A binder for the chosen site on TdiR, a transcriptional regulatory protein from Hyphomicrobiales, faces a mixed surface. Nonpolar side chains lie among charged ones across helices and loops, so covering the former risks stripping water from the latter. The binder here was a nanobody, numbered sequentially along its chain. All structures and binding effects were computed estimates that only experiments could confirm.

Target: MGDLRRTIAVVDDDASIRRSVGRLVNAYGFANIEYASAEAFLVRDPAVAIDCLVLDIDLGGISGIELQHRLKEAGVNLPVIFITALEDNRLRTEAEREGCIAYLRKPFAGSVLIAAIKKALGL

Starting nanobody: QVQLQESGGGLVQAGGSLRLSCAASGYTVSKIINGWYRQAPGKEREFVAAIFSDGTTNYADSVKGRFTISRDNAKNTVYLQMNSLKPEDTAVYYCAAIVLGPNWFAYWGQGTQVTVSS

Backbone model:
């Protein structure tokens, strides 16, 4: 029995945000895996497939922007959607320059996040 | 040819300490993510600790404050100092080298048994 369900990784240090996003993506037929930090994401079992990354910028350790940079430098081909409460346009410009799929300000509509995920997956 | 060899496991009383070593060859430990994972009988392998190329560390909540990961670049070796051991720390401990890239991959050691008696 094959499971072709796409898996969304959610990286945010806010547990309520992780739960809300996880329930949302599950409702649209996606699997989700939650991480409380960029460090936890980086040490995940590599055999676990991830198709799209929903990534908070303001993390307690490695920032979401720094994580995107490290993934890009390593040649990891993983679509990134940022979510953030920050109002710093320099961060938006940097994220977009490095090729994020979308940059969403909290609070954001669930439909906007789902649309961004579908764009990331070519759906 | 990448090889990882764990050592330092054994039987220890609760409250005791052990130091695990992971001797690495075929890569430079300071240039990748090095980690320790463990697997108890009948359970899935779980993350314990990691040290990143920039020297920052990350720990599972269950071991935070008791375990310390470090590396010795001259010996190309990664260590896990385990203090205040509990019976629930009993597991086979694996070191891993995590290589970021288009094909994100991990090399694993053969494992070393740690048994903590009450």
């Amino acid at each position: 029995m094959g499971d072709l369900r796409r898996t969304i990784a959610v990286v945010d240090d806010d547990a309520s945000i992780r739960r809300s996003v996880g329930r949302l993506v599950n409702a649209y037929g996606f699997a989700n895996i939650e991480y409380a930090s960029a460090e936890a994401f980086l040490v995940r079992d590599p055999a676990v497939a991830i198709d799209c990354l929903v990534l908070d910028i303001d993390l307690g350790g490695i920032s979401g922007i720094e994580l995107q940079h490290r993934l890009k430098e390593a040649g990891v081909n993983l679509p990134v959607i940022f979510i953030t409460a920050l109002e710093d346009n320099r961060l938006r410009t940097e994220a977009e320059r490095e090729g994020c799929i979308a940059y969403l300000r909290k609070p954001f509509a669930g439909s906007v996040l789902i649309a961004a995920i579908k764009k990331a997956l070519g759906l | 040819q990448v090889q990882l060899q764990e050592s330092g496991g054994g039987l220890v009383q609760a409250g005791g300490s052990l130091r695990l070593s992971c001797a690495a060859s075929g890569y430079t430990v300071s240039k990748i993510i090095n980690g320790w994972y463990r697997q108890a009988p009948g359970k899935e392998r779980e993350f314990v600790a990691a040290i990143f190329s920039d020297g920052t560390t990350n720990y599972a909540d269950s071991v935070k404050g008791r375990f310390t990961i470090s590396r010795d670049n001259a010996k190309n070796t990664v260590y896990l100092q385990m203090n205040s051991l509990k019976p629930e720390d009993t597991a086979v401990y694996y070191c891993a080298a995590i290589v970021l890239g288009p094909n994100w991959f991990a090399y694993w050691g053969q494992g070393t048994q740690v048994t903590v008696s009450s």

Initially, the nanobody's F47, A50, F52 and I98 surrounded the target's V43, whose backbone formed a hydrogen bond with framework residue Y37. In CDR2, D54 paired with the target's R70, while CDR3 reached toward the target's P46 and A74. Each variant was made from, and compared with, the best design up to that point, called the working design.

## Variant 1: P102K and F105W

The binder bearing P102K and F105W was predicted to engage the target less tightly than the starting design, which was kept. In CDR3, P102 had rested against the target's G75, and F105 had grazed its P46. The variant could not be placed reliably, so contacts offered no explanation.

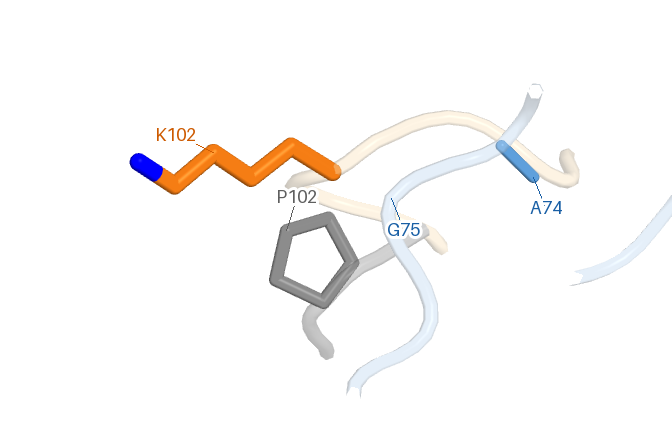
P102K laid onto the earlier design's pose near target A74 and G75, with the old side chain gray, the new one orange and target residues blue. Each close-up shows one of several predicted models, with close polar atoms joined by dashes; the description keeps to bonds found in a majority of the models.

## Variant 2: L100M and F105K

Under L100M and F105K, predicted binding was better, and both changes were carried forward. In CDR3, methionine kept leucine's contacts with the target's L42 and A74 and also reached R70. K105, like the phenylalanine, only brushed the target's P46. Methionine's flexible reach may have helped, although neither change was tested alone.

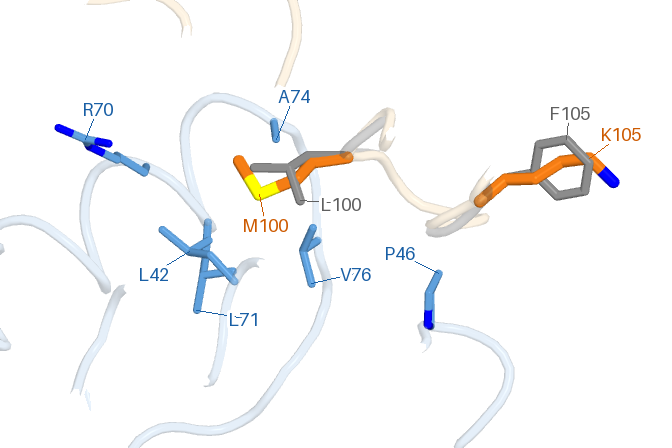
L100M and F105K with target L42, P46, R70 and A74.

## Variant 3: T56S and N58F

Together, T56S and N58F were highly favorable for predicted binding and entered the working design. CDR2 position 56 made no lasting contact with either side chain. N58 had met only the target's E39, whereas F58 also covered A40 and V43. Burial of this nonpolar helix surface by the ring was a plausible reason, though a contribution from serine could not be excluded.

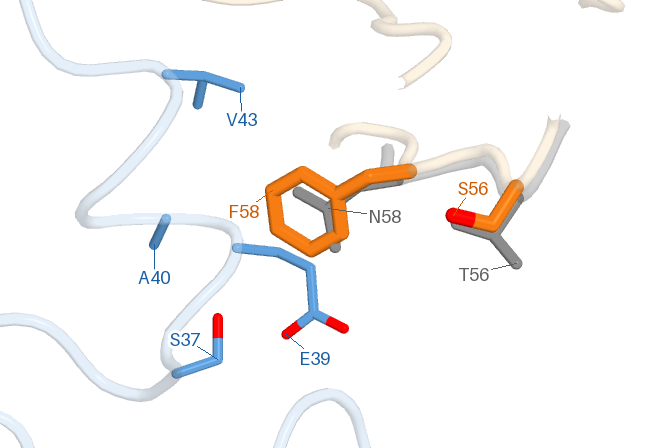
N58F and T56S with target E39, A40 and V43.

## Variant 4: F58M and P102H

The variant with F58M and P102H was expected to engage the target far less strongly than the working design. It gave up both the ring over the target's E39, A40 and V43 and the proline against G75. With no dependable model of the complex, the cause remained open.

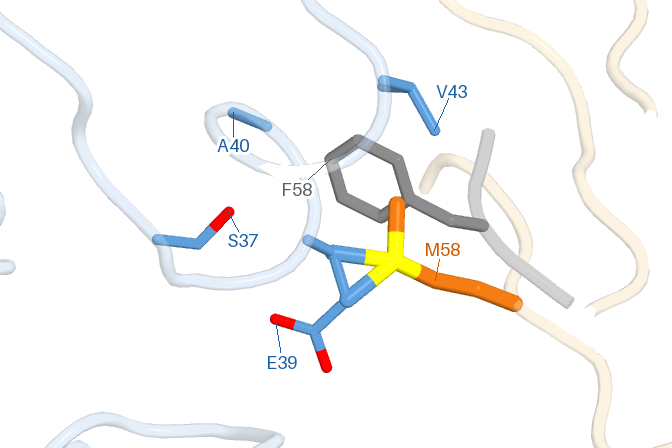
F58M with target E39, A40 and V43.

## Variant 5: M100I and W104I

When introduced, M100I and W104I greatly impaired predicted binding. Position 100, by then touching just the target's A74, kept that contact. In CDR3, W104 had spanned the target's F41, L42, R44, P46, L71 and V76, but isoleucine merely skimmed R44 and P46. The binder's I33, F52 and P102 also lost contacts, suggesting that the broad indole had helped seat the wider interface.

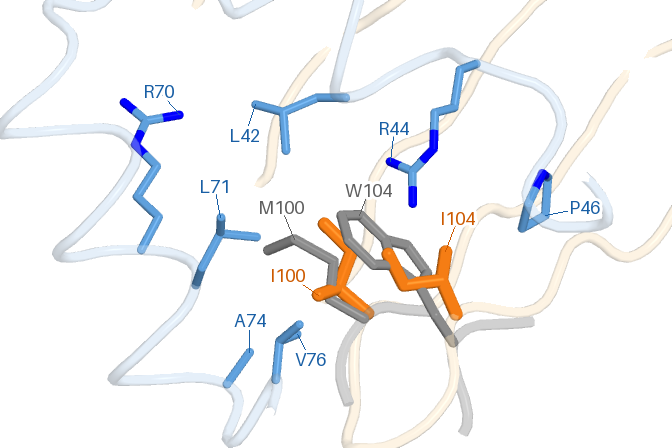
W104I and M100I with target L42, R44, P46, L71 and A74.

## Variant 6: P102K and W104E

With P102K and W104E, the binder was predicted to hold the target less tightly than the working design. K102 scarcely reached the target's G75, where proline had rested. E104 formed a salt bridge with the target's R44 and retained P46 and V76, but lost F41, L42 and L71. The charge pair apparently could not offset the lost packing.

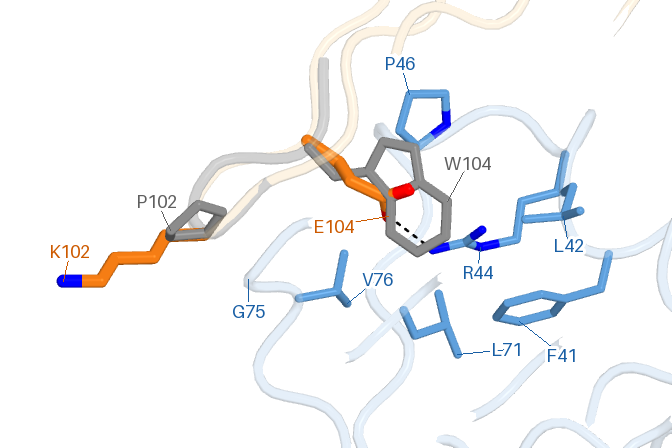
W104E and P102K with target F41, R44, L71 and G75.

## Variant 7: F52S and G101S

Modelled binding was much worse under F52S and G101S. F52 had covered the target's E39, L42 and V43, while CDR3 residue G101 had passed lightly over A74, G75 and V76. Removing the ring or crowding the loop could have been responsible, but the variant's position was too uncertain to tell.

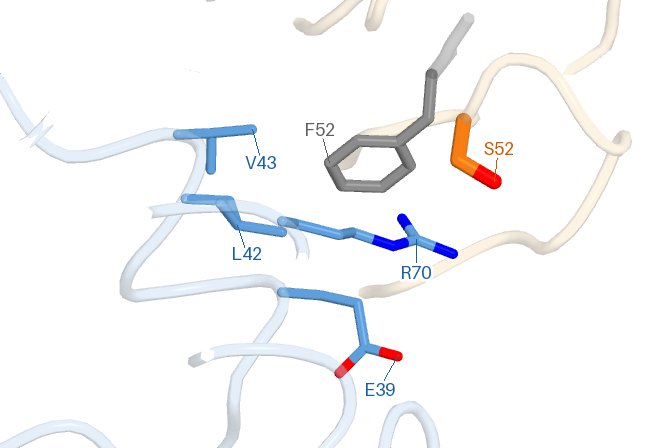
F52S with target E39, L42 and V43.

## Variant 8: D54N and A106P

The pair D54N and A106P was strongly unfavorable for computed binding. Neutral asparagine lost aspartate's salt bridge to the target's R70, leaving only a faint contact. CDR3 position 106 still met the target's P46, and the binder's M100 regained R70. The missing charge may have mattered, as may proline's restriction of the backbone.

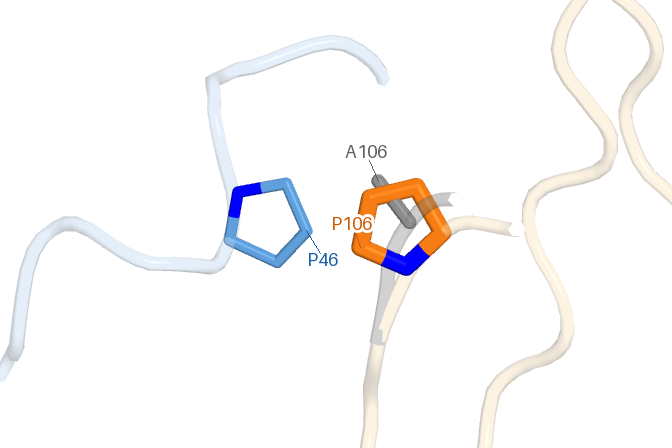
A106P with target P46.

## Variant 9: D54N and P102L

The variant carrying D54N and P102L was predicted to bind much less strongly than the working design. The salt bridge to the target's R70 vanished again. Leucine only grazed the target's G75 and N77, where proline had sat against G75, and the binder's W104 lost the target's F41. The repeated decline pointed toward aspartate's charge without isolating it.

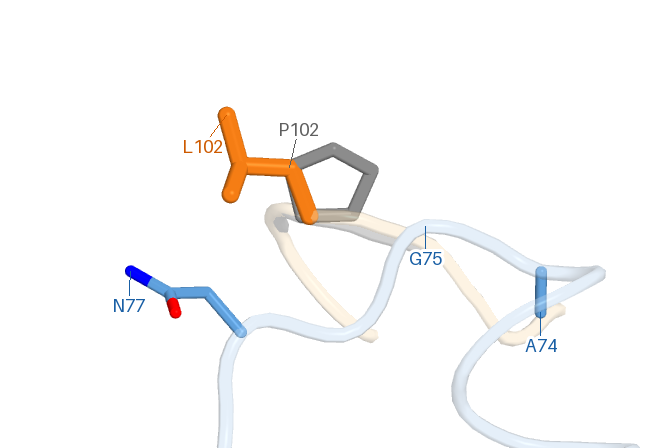
P102L with target A74, G75 and N77.

## Variant 10: F58Y and I98F

Introducing F58Y and I98F impaired predicted binding. Tyrosine gained a hydrogen bond to the target's S37 and kept E39, but abandoned A40 and V43. In CDR3, F98 retained isoleucine's contact with the target's V43 and added P46. The new hydrogen bond may have been a poor exchange for nonpolar burial, or the ring at 98 may have been too bulky.

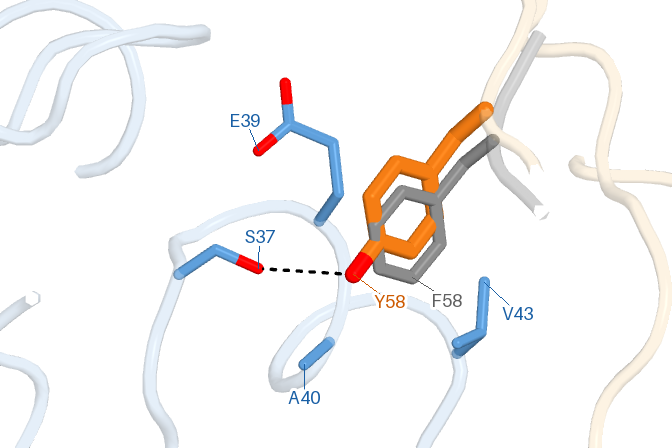
F58Y with target S37, E39, A40 and V43.

## Variant 11: F52P and G101A

The binder bearing F52P and G101A was expected to engage the target far less tightly than the working design. Proline replaced the ring lying on the target's E39, L42 and V43, and alanine added a methyl beside A74, G75 and V76. Both restrict backbone freedom, but no trustworthy arrangement emerged to explain the result.

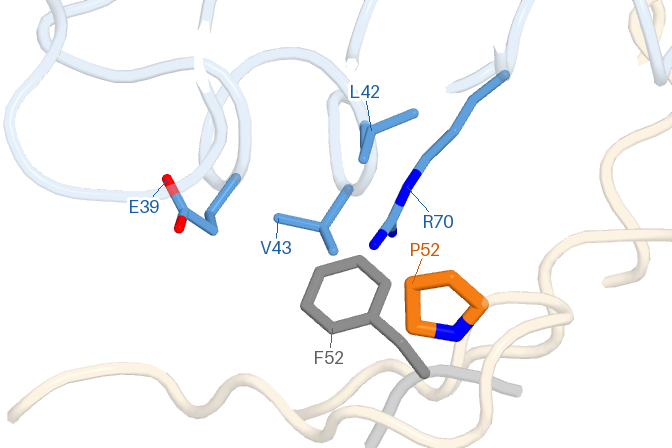
F52P with target E39, L42 and V43.

## Variant 12: I32Y and I98L

Under I32Y and I98L, computed binding improved, and this variant became the working design. CDR1 position 32 had no persistent target contact before or after. Leucine met the target's V43 as isoleucine had, while the binder's M100 gained R70 and its F52 lost V43. Altered branching may have adjusted the fit, but these contacts did not clearly explain the gain.

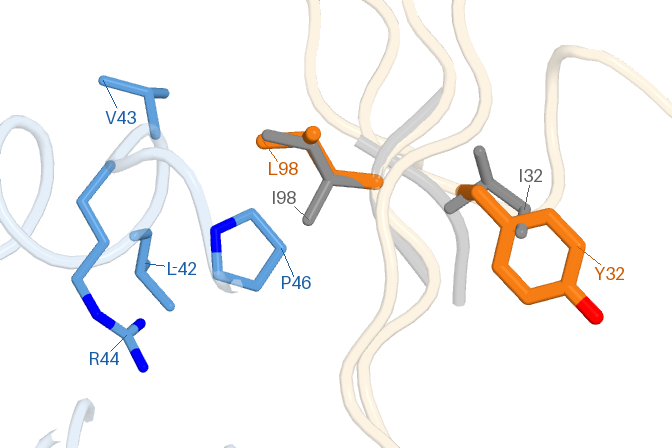
I98L and I32Y with target L42, V43 and P46.

## Variant 13: M100Y and P102G

M100Y with P102G was very unfavorable for predicted binding. Tyrosine kept methionine's contacts with the target's A74 and V76 and met L42, hydrogen bonding to its backbone, but lost R70. Glycine largely gave up proline's contact with the target's G75, and the binder's W104 lost L71. A bulky ring and a looser backbone may have unsettled CDR3.

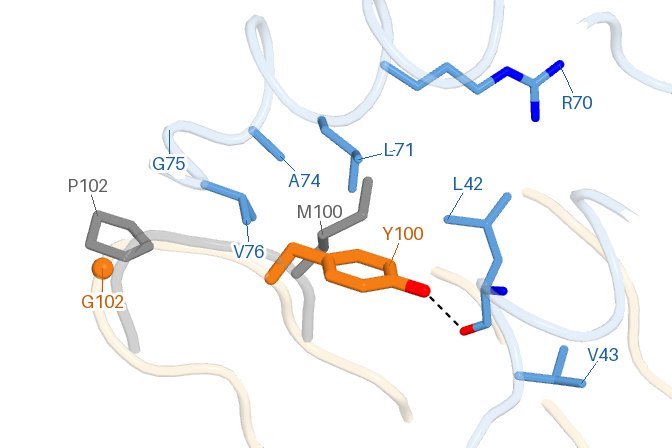
M100Y and P102G with target L42, R70, A74 and G75.

## Variant 14: F52P and L98F

The variant combining F52P and L98F was predicted to bind far more weakly than the working design. F52 had lain against the target's E39 and L42, and L98 against V43. As before with proline at 52, the complex could not be modelled reliably, leaving the new contacts unknown.

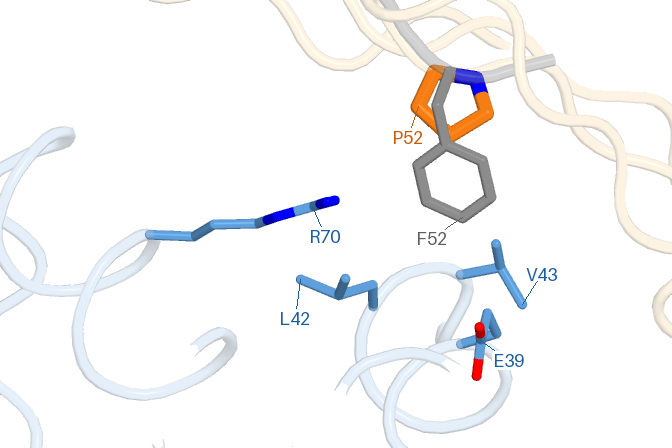
F52P laid onto the earlier design's pose near target E39, L42 and V43.

## Variant 15: F52Y and L98F

Introduced together, F52Y and L98F severely impaired modelled binding. Y52 kept the target's E39 and L42, added V43 and hydrogen bonded to the E39 backbone. F98 reached the target's P46 as well as V43, but the binder's F58 lost V43. The enlarged side chains may have crowded this valine, so added contacts need not have meant a better fit.

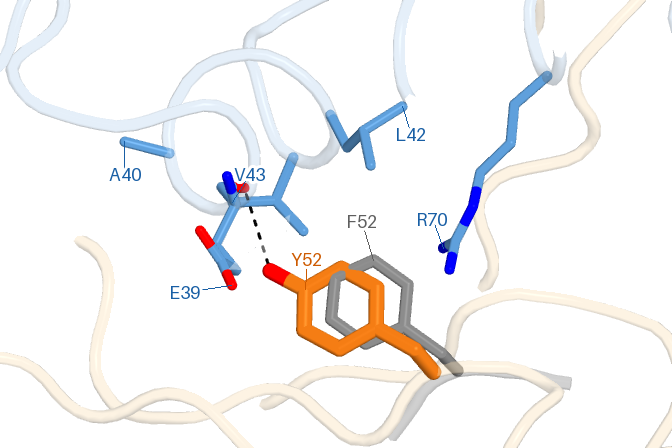
F52Y with target E39, L42 and V43.

## Variant 16: F52Y and P102A

With F52Y and P102A, the binder was predicted to engage the target much less tightly than the working design. The changes added a hydroxyl near the target's E39 and L42 and removed the proline ring beside G75. The variant's placement was too doubtful to reveal their effects.

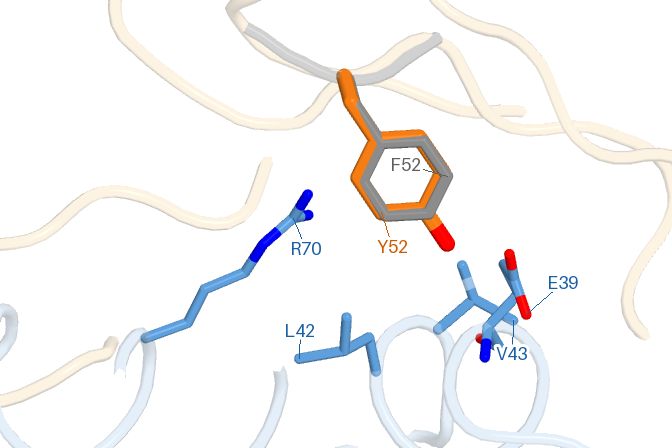
F52Y laid onto the earlier design's pose near target E39, L42 and V43.

## Variant 17: M100V and A106L

Under M100V and A106L, predicted binding was far worse. Valine retained the target's A74 but lost methionine's contacts with R70 and V76, probably through its shorter reach. Leucine at 106 met only the target's P46, as alanine had, so its bulk added no new partner.

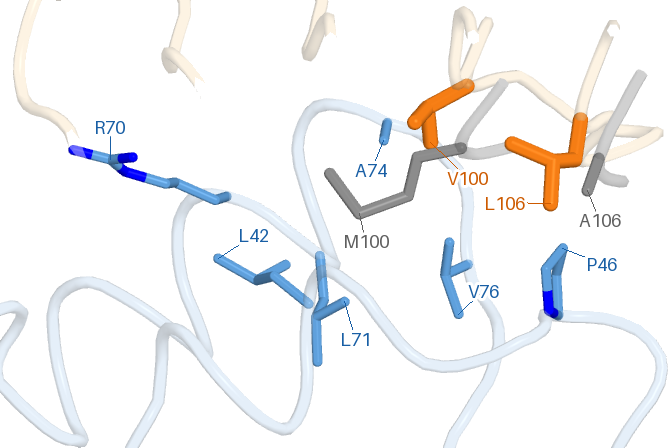
M100V and A106L with target P46, R70, A74 and V76.

## What the target favored

The best design was variant 12, carrying I32Y, T56S, N58F, I98L, L100M and F105K. Its interface was modelled with confidence, and its predicted binding was far better than that of the starting nanobody.

Final nanobody: QVQLQESGGGLVQAGGSLRLSCAASGYTVSKYINGWYRQAPGKEREFVAAIFSDGSTFYADSVKGRFTISRDNAKNTVYLQMNSLKPEDTAVYYCAALVMGPNWKAYWGQGTQVTVSS

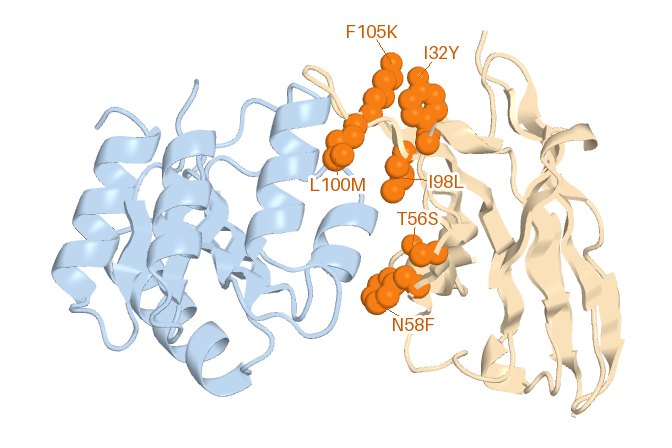
The final complex, with the target pale blue, the binder pale orange and side chains differing from the start as orange spheres.

The predictions favored nonpolar cover around the target's E39, A40, L42 and V43, supplied by phenylalanines at binder positions 47, 52 and 58 and leucine at 98, with Y37 bonding to the V43 backbone. In CDR3, they favored a broad tryptophan at 104 against the target's F41, L42, L71 and V76, flexible methionine at 100 reaching R70 and A74, proline at 102 against G75, and small residues at 101 and 106. Aspartate at 54 also seemed worth keeping, although its salt bridge was not among the final design's contacts.

Because changes came in pairs, these preferences remained inferences. The predictions argued against replacing F52 or P102, shrinking W104, placing a ring at 98 or a β-branched residue at 100, and trading nonpolar packing for an isolated hydrogen bond or salt bridge.